User: The target is a Rhizobium BON domain-containing protein: MFMSILPAGGIVGAQMAGLRAAVSSAIAYAAGLEDARISVTEDSGVIYLDGSAPSLRVLETAIGVARDIAGNAICNRIEPAY
The starting antibody Fv, with heavy (HC) and light (LC) chains each numbered sequentially, is: VH: QVQLVQSGAEVKKPGSSVKVSCKASGYTFTDYFINWVRQAPGQGLEWMGWIFIRIDFAYYNPKFKGRVTITADKSTSTAYMELSSLRSEDTAVYYCARTYALEYNWYWGQGTTVTVSS VL: DIVMTQSPDSLAVSLGERATINCRSSQSLLYSDGKNYLEWYQQKPGQPPKLLIYKASNRYSGVPDRFSGSGSGTDFTLTISSLQAEDVAVYYCFHRGARPYTFGGGTKVEIK

Here is the predicted structure of the unmutated complex.
């Protein structure tokens, strides 16, 4: 069965929802991201990072956490606020 | 001290299932991922999937989807990997490993040898 | 899947000489943040893998200076500048650049 590319709301949608939740939870509890305001959303197999980062270190940490979990599904849109 | 202790070696027949346990200690179990990685005799390493304990969500290598189930029991700090419809090619050492994003060091269990033979 | 191709499969090097291991990924591991999501591991018989290098070129804490990583995009190299007896092992590259995570096929390093 081909499971990795299905419309939102199917089996693939449930996996993407879980992956989004994992990225979101990991960012929320990551050391050094306490001052970041980062939202994590999913649309059509892409996990978007939105918000602002007060420093390069915060930006790199957020991207790194997300990439370590979800790899190339991550699309960074976080704005530098520095 | 982080410690992952796995269940003992198993000998299985083709078509059966095996369930390997991985008991964690020395850290907050719910804060981390548990990965499963296997290594066939004389072969390389193969990542099977992970479970993020905090959200009780397992993510699988598509190669194994449909045959592998990764679960965890928070009350006993134990992760499980079950592989069904066993074939001789599934003969391997199966490792659990604790990871977290940006924590580059993996904390490995001792490995569990699973032998599939008729 | 990103395929990780290591070369050579095995390598015999005289004590104190340089060992060079190559890894090629089927897709770029360089992300828009300028970082390569590539790791190198050492595995000795009967042991699980041990991290040497992360993000292509960063030596993990406690790893001897003789180990170095280089490369970017799809081509990466692990170098052992002066092989020691304790460096006899199998070396793997590994990526987190996509799902699933995949390891290279390994390179066995021996004393010549």
């Amino acid at each position: 069965m081909f499971m990795s590319i299905l419309p939102a709301g199917g089996i693939v949608g449930a996996q993407m929802a879980g992956l989004r939740a994992a990225v979101s939870s990991a960012i929320a509890y990551a050391a050094g991201l306490e001052d970041a305001r980062i939202s994590v959303t999913e649309d059509s197999g892409v996990i978007y990072l939105d918000g602002s980062a007060p420093s390069l270190r915060v930006l790199e940490t957020a991207i790194g956490v997300a990439r370590d979990i979800a790899g190339n599904a991550i699309c960074n849109r976080i704005e530098p606020a520095y | 001290q982080v410690q992952l202790v796995q269940s003992g070696a198993e000998v299985k027949k083709p078509g059966s299932s095996v369930k390997v346990s991985c008991k964690a200690s020395g850290y907050t179990f719910t804060d981390y991922f548990i990965n499963w990685v296997r290594q066939a005799p004389g072969q390389g390493l193969e990542w099977m999937g992970w479970i993020f304990i905090r959200i009780d969500f397992a993510y699988y290598n598509p190669k194994f989807k449909g045959r592998v189930t990764i679960t965890a029991d928070k009350s006993t700090s134990t992760a499980y990997m079950e592989l069904s419809s066993l074939r001789s090619e599934d003969t391997a050492v199966y490792y659990c490993a604790r990871t977290y994003a940006l924590e580059y060091n993996w904390y490995w269990g001792q490995g569990t040898t699973v032998t599939v033979s008729s | 899947d990103i395929v990780m191709t290591q070369s050579p499969d095995s390598l015999a090097v005289s004590l104190g000489e340089r060992a060079t291991i190559n890894c090629r990924s089927s897709q770029s591991l360089l992300y828009s943040d300028g970082k390569n999501y590539l790791e190198w591991y050492q595995q000795k018989p009967g042991q699980p893998p041990k991290l040497l290098i992360y993000k292509a070129s960063n030596r993990y804490s406690g790893v001897p200076d003789r180990f170095s990583g280089s490369g970017s995009g799809t081509d990466f190299t692990l170098t052992i500048s002066s092989l020691q007896a304790e460096d006899v092992a199998v070396y793997y590259c590994f990526h987190r650049g996509a799902r699933p995570y995949t390891f290279g096929g390994g390179t066995k390093v021996e004393i010549k």

Advisor: All structures and binding effects here are computed, and none has been tested experimentally.

User: HC Phe33 in CDR-H1 rests against target Ile69, and LC Gly97 in CDR-L3 hydrogen-bonds to target Asn72, backbone to backbone. Would you expect HC p.Phe33Leu with LC p.Gly97Tyr to loosen the hold?

Advisor: No, the predicted hold is about unchanged, so the starting design remains the current lead. Leu33 loses Ile69, while Tyr97 keeps the backbone bond and adds one to target Arg67. Gain and loss may cancel.

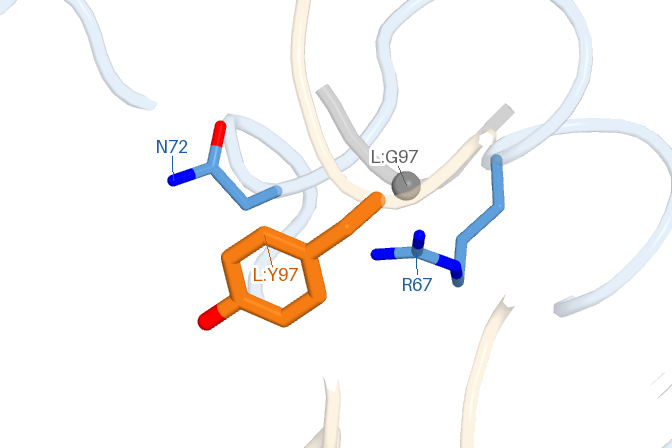
LC p.Gly97Tyr by target Arg67 and Asn72, with old side chains gray, new ones orange and target residues blue. The close-ups each come from a single predicted structure, whose polar contacts are dashed; only those that persist from model to model count as bonds in the text.

User: HC Arg54 in CDR-H2 hydrogen-bonds to target Ser25 and lies against Tyr29; LC Tyr37 in CDR-L1 contacts target Arg67. Rate HC p.Arg54Tyr with LC p.Tyr37Met.

Advisor: Very harmful to predicted binding. Tyr54 keeps only Tyr29, Met37 has no stable partner, and the binder shifts. Either lost contact may have helped anchor it.

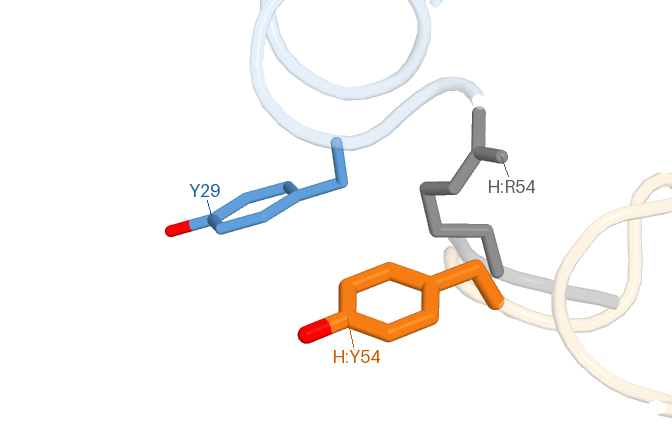
HC p.Arg54Tyr by target Tyr29, with the old binder overlaid on the new pose.

User: HC Phe52 in CDR-H2 covers target Ala22 and Ser25. Is complex formation favoured by HC p.Phe52Gln plus LC p.Gly97Thr, at the Asn72 contact?

Advisor: Strongly disfavoured in the model, which finds no reliable binding arrangement. Polar glutamine may be a poor substitute for a ring lying over small helix residues, though threonine could contribute.

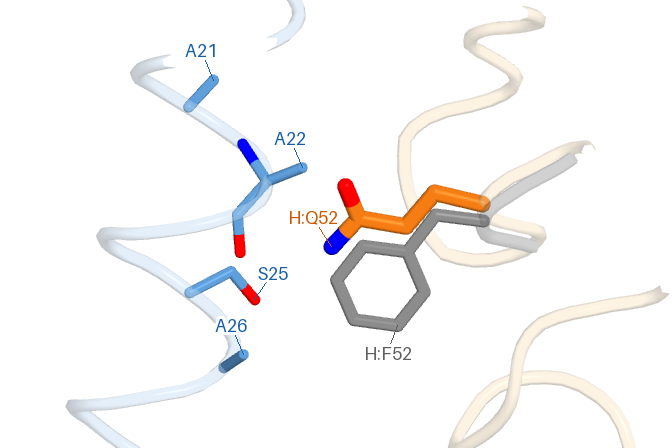
HC p.Phe52Gln overlaid on the earlier pose, by target Ala21, Ala22, Ser25 and Ala26.

User: In CDR-L1, LC Tyr31 contacts target Ile63, Arg67 and the Ile74 backbone, while LC Lys35 grazes target Glu60. How does LC p.Tyr31Leu with p.Lys35Val rank?

Advisor: About level with the current lead in predicted binding, so it isn't kept. Val35 makes no lasting contact, but Leu31 meets target Arg67, Gly71 and Asn72, and LC Ser32 bonds to Arg67, perhaps compensating.

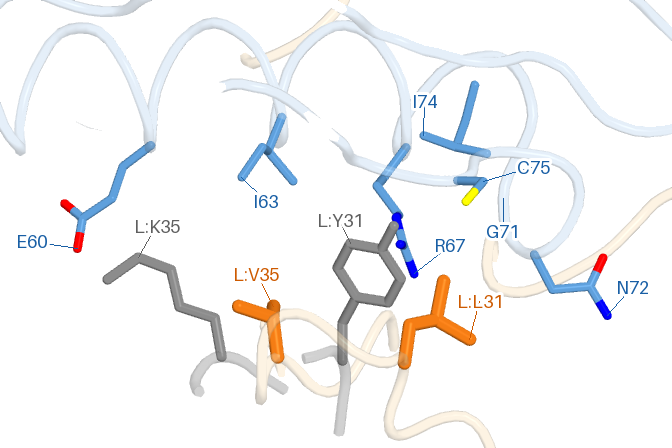
LC p.Tyr31Leu and p.Lys35Val amid target Glu60, Ile63, Arg67, Gly71 and Asn72.

User: Would HC p.Phe52Ala with LC p.Tyr31His, changing the rings over target Ala22 and Ile63 respectively, outcompete the current lead?

Advisor: No, it is predicted to lose badly, with no dependable placement. Both mutants lacking Phe52 fare this way, suggesting that its ring matters, although neither isolates it.

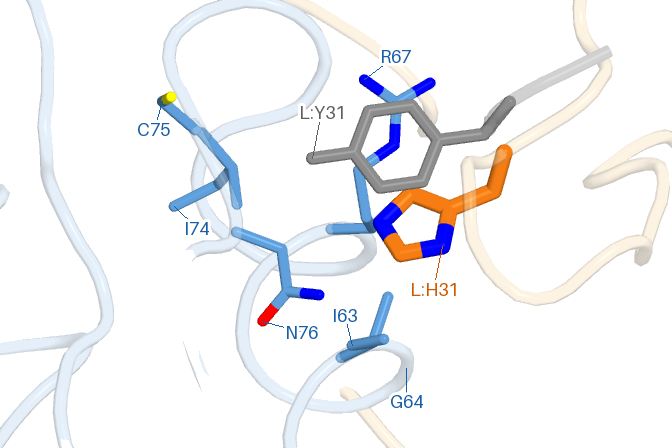
LC p.Tyr31His overlaid on the earlier pose, near target Ile63, Arg67 and Ile74.

User: HC Ala101 in CDR-H3 sits against target Val65 and Ile69. Is HC p.Ala101Gly with LC p.Lys35Leu, beside target Glu60, a stronger or weaker candidate?

Advisor: Much weaker, it seems; the model cannot settle on a complex. Valine was tolerated at LC 35, so I suspect glycine, which removes a methyl group from a hydrophobic patch and may loosen the loop.

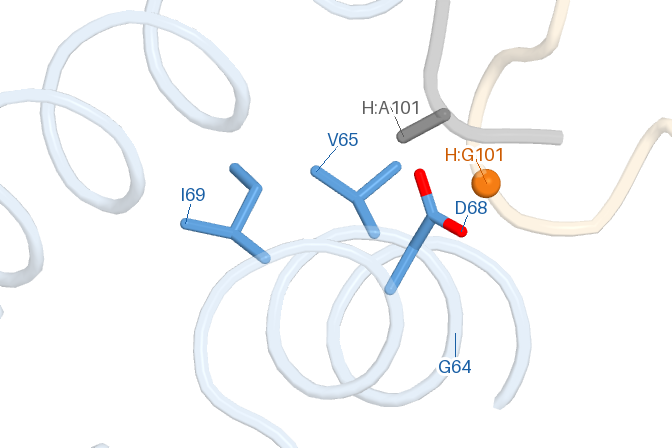
HC p.Ala101Gly by target Gly64, Val65, Asp68 and Ile69.

User: LC Asp33 in CDR-L1 touches target Ile63, and LC Tyr101 in CDR-L3 bonds to the backbone of target Asp68. Would LC p.Asp33Glu with p.Tyr101Arg loosen the hold?

Advisor: No, it is predicted to tighten it, and this mutant becomes the current lead. The longer Glu33 keeps Ile63 and forms a salt bridge with target Arg67. Arg101 keeps the backbone bond and adds a salt bridge to Asp68. Matching these neighbouring opposite charges probably helps, though neither swap can claim the credit alone.

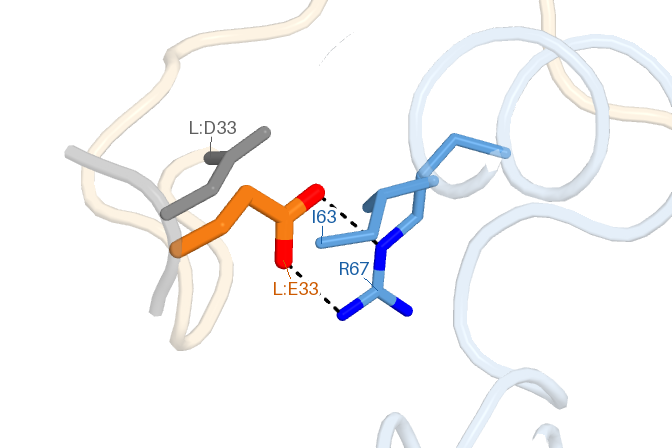
LC p.Asp33Glu by target Ile63 and Arg67.

User: HC Leu102 in CDR-H3 contacts target Thr61, Gly64 and Val65, and LC Arg99 in CDR-L3 now bonds to target Asn72. Rate HC p.Leu102Gly with LC p.Arg99Asn.

Advisor: Beneficial, the predictions suggest, and both swaps join the current lead. Gly102 gives up leucine's contacts but bonds through its backbone to target Asp68, while Asn99 bonds to the backbone of target Ile69. HC Ala101 regains Ile69, and LC Gly97 regains Asn72. Smaller residues may let both loops settle against the helix end.

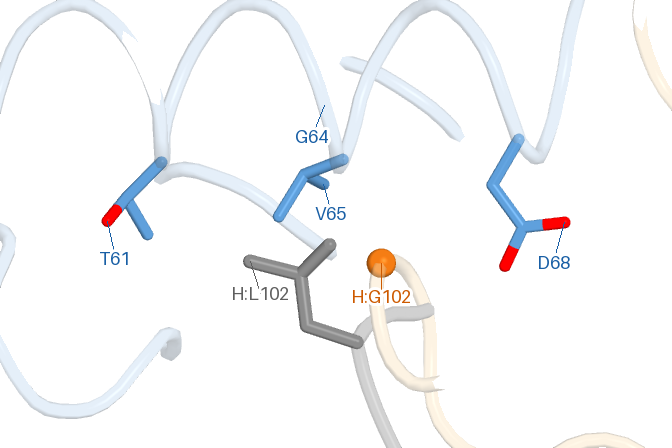
HC p.Leu102Gly by target Thr61, Gly64, Val65 and Asp68.

User: LC Arg96 in CDR-L3 now forms a salt bridge with target Asp68. Is complex formation favoured by LC p.Arg96Tyr plus HC p.Arg54Val, at the Ser25 contact?

Advisor: Disfavoured, by prediction. Tyr96 only skims target Arg67 and Asp68, and Val54 has no consistent contact. Losing the salt bridge, the Ser25 bond or both is the likely cost.

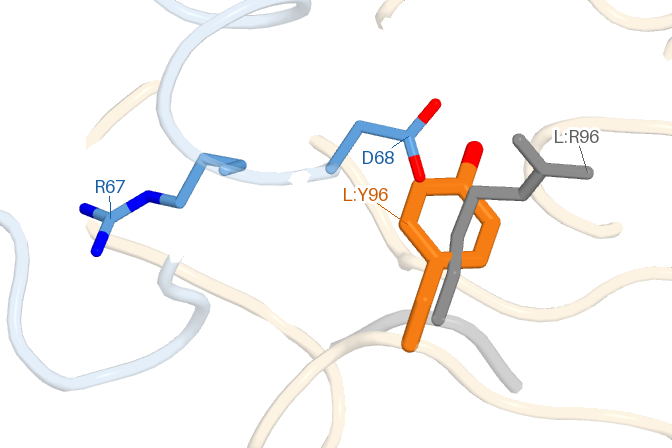
LC p.Arg96Tyr by target Arg67 and Asp68.

User: HC Ile55 in CDR-H2 covers target Ala21 and Ala22, while HC Tyr100 in CDR-H3 brushes target Tyr29, Ala30, Ala31 and Asp68. How does HC p.Ile55Asp with p.Tyr100Phe rank?

Advisor: Below the current lead in modelled binding. Phe100 meets Ala30 and Asp55 bonds to the Ala22 backbone, but HC Arg54 loses target Ser25. A charge probably suits this alanine patch poorly.

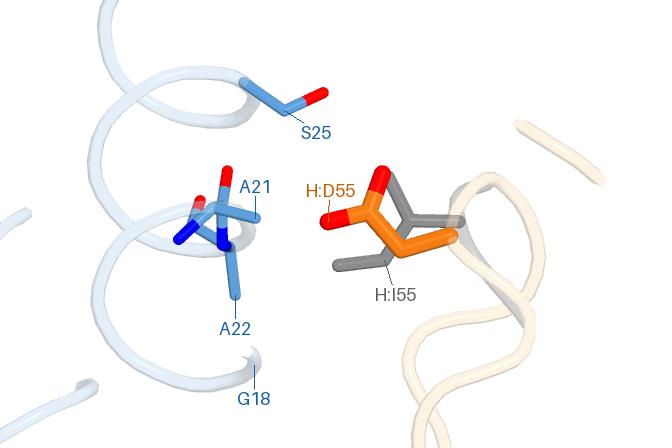
HC p.Ile55Asp by target Gly18, Ala21, Ala22 and Ser25.

User: HC Phe57 in CDR-H2 lies over target Gln15, Gly18 and Leu19. Would HC p.Phe57Arg with LC p.Arg96Lys, at the Asp68 bridge, outcompete the current lead?

Advisor: No, it is expected to lose by a wide margin. The binder moves, Arg57 retains only Gly18, and Lys96 forms no bridge despite its charge. The ring's flat face and arginine's geometry may both matter.

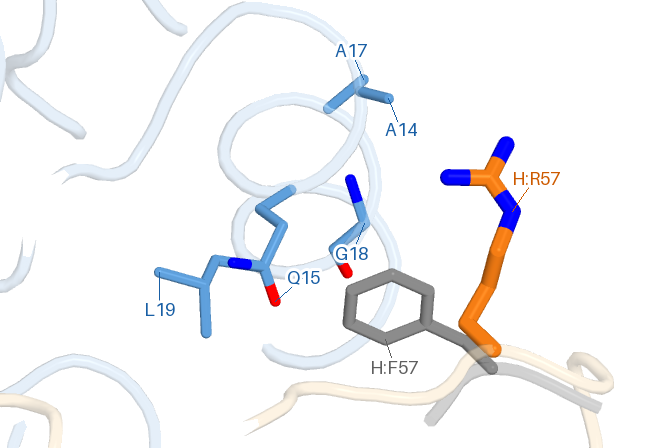
HC p.Phe57Arg near target Gln15, Gly18 and Leu19.

User: Is HC p.Phe57Ala, at that same Gly18 patch, with LC p.Gly97His, at target Asn72, stronger or weaker?

Advisor: Weaker, in the model. Ala57 hardly reaches Gly18, probably leaving the patch uncovered. His97 keeps the backbone bond and adds one to target Arg67, but LC Glu33 loses its packing against Ile63 and Arg67.

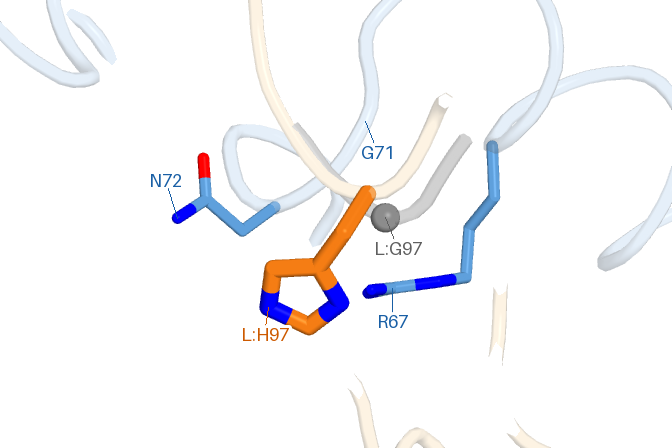
LC p.Gly97His by target Arg67, Gly71 and Asn72.

User: Would HC p.Arg54Leu with p.Tyr100Phe loosen the hold, given Arg54's bond to target Ser25 and Tyr100's glancing contacts around Ala30?

Advisor: Yes, the predicted hold loosens greatly. Leu54 meets target Tyr29 and Ala30, and Phe100 reaches Thr61 and Val65, but the binder slides, pulling HC Trp50 off Leu19 and HC Phe52 off Ala22 and Ser25. Arg54 may help keep CDR-H2 in register.

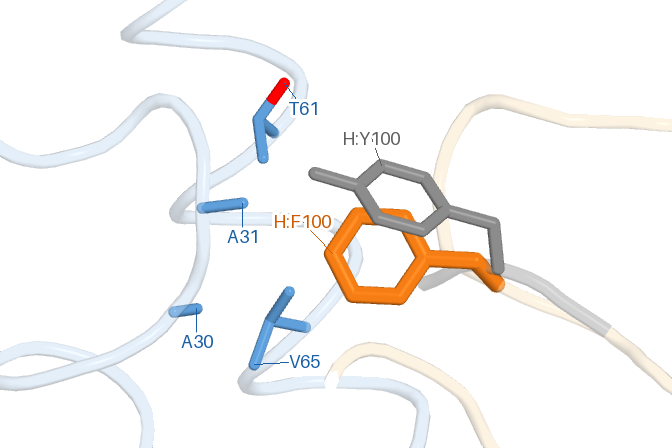
HC p.Tyr100Phe by target Ala30, Ala31, Thr61 and Val65, with the old binder overlaid on the new pose.

User: LC Tyr37 lies against target Arg67, and LC Arg101 bridges to target Asp68. Rate LC p.Tyr37Pro with p.Arg101Phe.

Advisor: Most likely harmful, the model indicates. Pro37 loses Arg67, and Phe101 only brushes Asp68 and Ile69. The salt bridges from LC Arg96 to Asp68 and LC Lys35 to target Glu60 also vanish, suggesting an interdependent network.

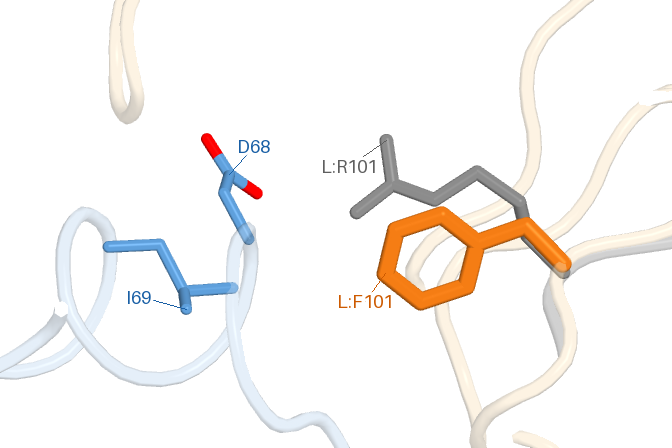
LC p.Arg101Phe by target Asp68 and Ile69.

User: HC Tyr100 grazes target Asp68, to which the HC Gly102 backbone bonds. Is complex formation favoured by HC p.Tyr100Asp with p.Gly102Phe?

Advisor: It is predicted to be heavily disfavoured. Phe102 reaches target Ala30, Thr61 and Val65 but forfeits the backbone bond. Asp100 sits near Asp68, where like charges may repel.

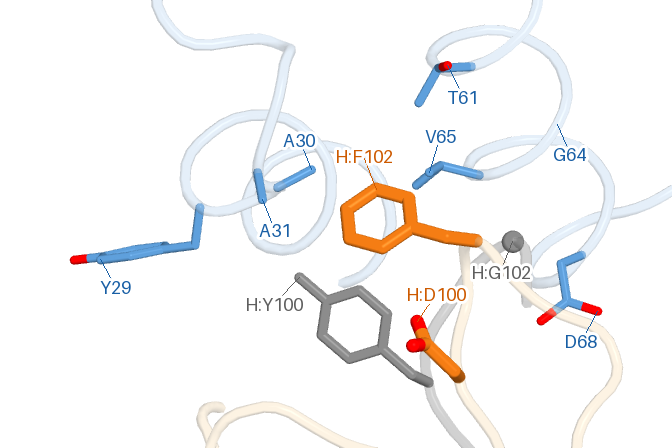
HC p.Gly102Phe and p.Tyr100Asp amid target Tyr29, Ala30, Thr61, Val65 and Asp68.

User: How does HC p.Arg54Ile with p.Gly102Ala rank, changing the residues that bond to target Ser25 and Asp68?

Advisor: Below the current lead, as computed. Both bonds disappear and the binder is displaced, with Ile54 keeping Tyr29 and Ala102 skimming target Thr61. Even a methyl group may crowd HC 102, but every mutant lacking Arg54 also falls behind.

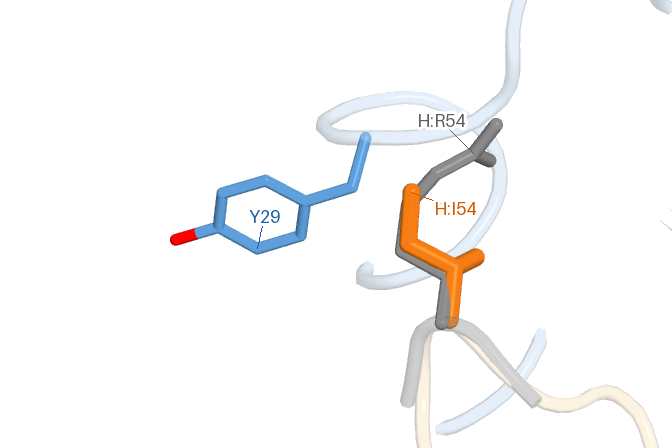
HC p.Arg54Ile by target Tyr29, with the old binder overlaid on the new pose.

User: HC Tyr59 in CDR-H2 contacts target Gln15 and Leu19. Would HC p.Tyr59Lys with LC p.Tyr37Leu, at the Arg67 contact, outcompete the current lead?

Advisor: No, it is predicted to trail far behind, without a trustworthy bound structure. Lysine may cover Leu19 poorly, and leucine offers arginine no aromatic face, but the two effects cannot be separated.

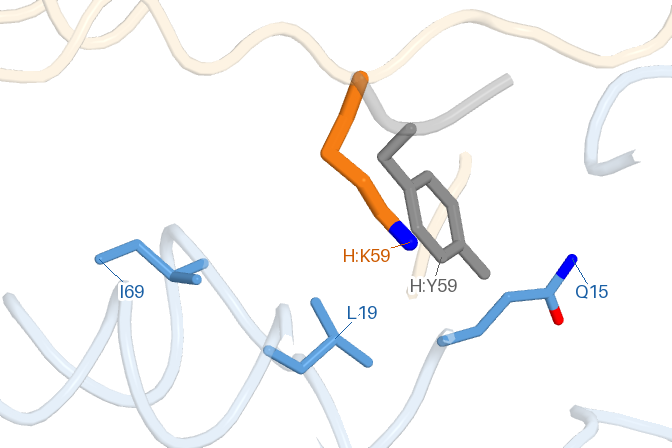
HC p.Tyr59Lys by target Gln15, Leu19 and Ile69.

User: Is HC p.Phe57Tyr, over target Gln15, Gly18 and Leu19, with LC p.Gly97Phe, at target Asn72, stronger or weaker?

Advisor: Neither; predicted binding seems equivalent, and the current lead stays. Tyr57 still covers Gly18 and Leu19 and bonds to the Gln15 backbone. Phe97 keeps the Asn72 bond and contacts target Arg67, though LC Glu33 loses packing there. Retaining a ring at HC 57 probably preserves the fit.

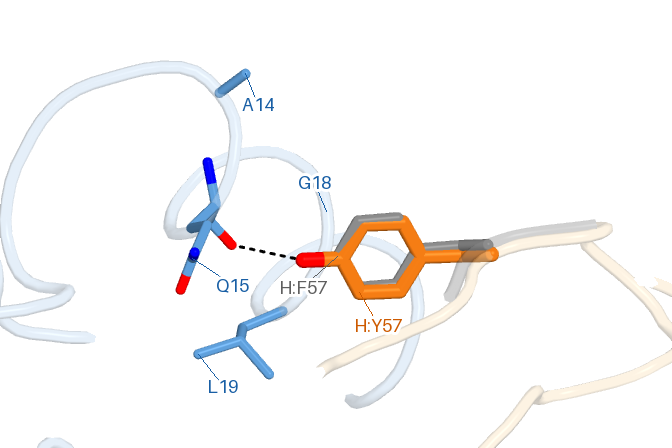
HC p.Phe57Tyr by target Ala14, Gln15, Gly18 and Leu19.

User: Which design is best overall, and what does this target want?

Advisor: The best carries HC p.Leu102Gly and LC p.Asp33Glu, p.Arg99Asn and p.Tyr101Arg. It has a confidently modelled interface and is predicted to bind far better than the start: VH: QVQLVQSGAEVKKPGSSVKVSCKASGYTFTDYFINWVRQAPGQGLEWMGWIFIRIDFAYYNPKFKGRVTITADKSTSTAYMELSSLRSEDTAVYYCARTYAGEYNWYWGQGTTVTVSS VL: DIVMTQSPDSLAVSLGERATINCRSSQSLLYSEGKNYLEWYQQKPGQPPKLLIYKASNRYSGVPDRFSGSGSGTDFTLTISSLQAEDVAVYYCFHRGANPRTFGGGTKVEIK

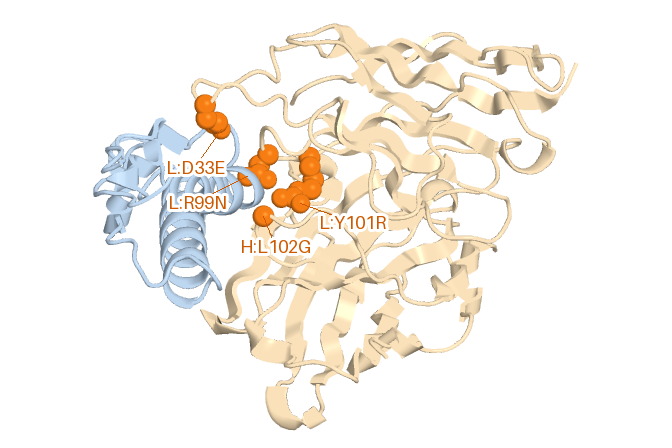
The final complex, with the target pale blue, the binder pale orange and changed side chains as orange spheres.

Since the swaps come in pairs, single-position preferences are inferences. Along the target helix from Gln15 to Tyr29, the predictions favour broad nonpolar cover: rings at HC 52, 57 and 59 beside HC Trp50, isoleucine at HC 55, and HC Arg54 bonding to Ser25.

Around target Arg67 and Asp68, they favour complementary charge, with LC Glu33 and Tyr37 facing the arginine and LC Arg96 and Arg101 facing the aspartate. Small residues suit the approach to the helix end: HC Ala101 against Ile69, HC Gly102 bonding to Asp68, and LC Asn99 bonding to the Ile69 backbone. LC 97 can accommodate tyrosine or phenylalanine, without evident gain.

The predictions argue against stripping the CDR-H2 rings, placing charges on the nonpolar patches, replacing HC Arg54, LC Tyr37 or the arginines at Asp68, removing the methyl at HC 101, and adding bulk at HC 102.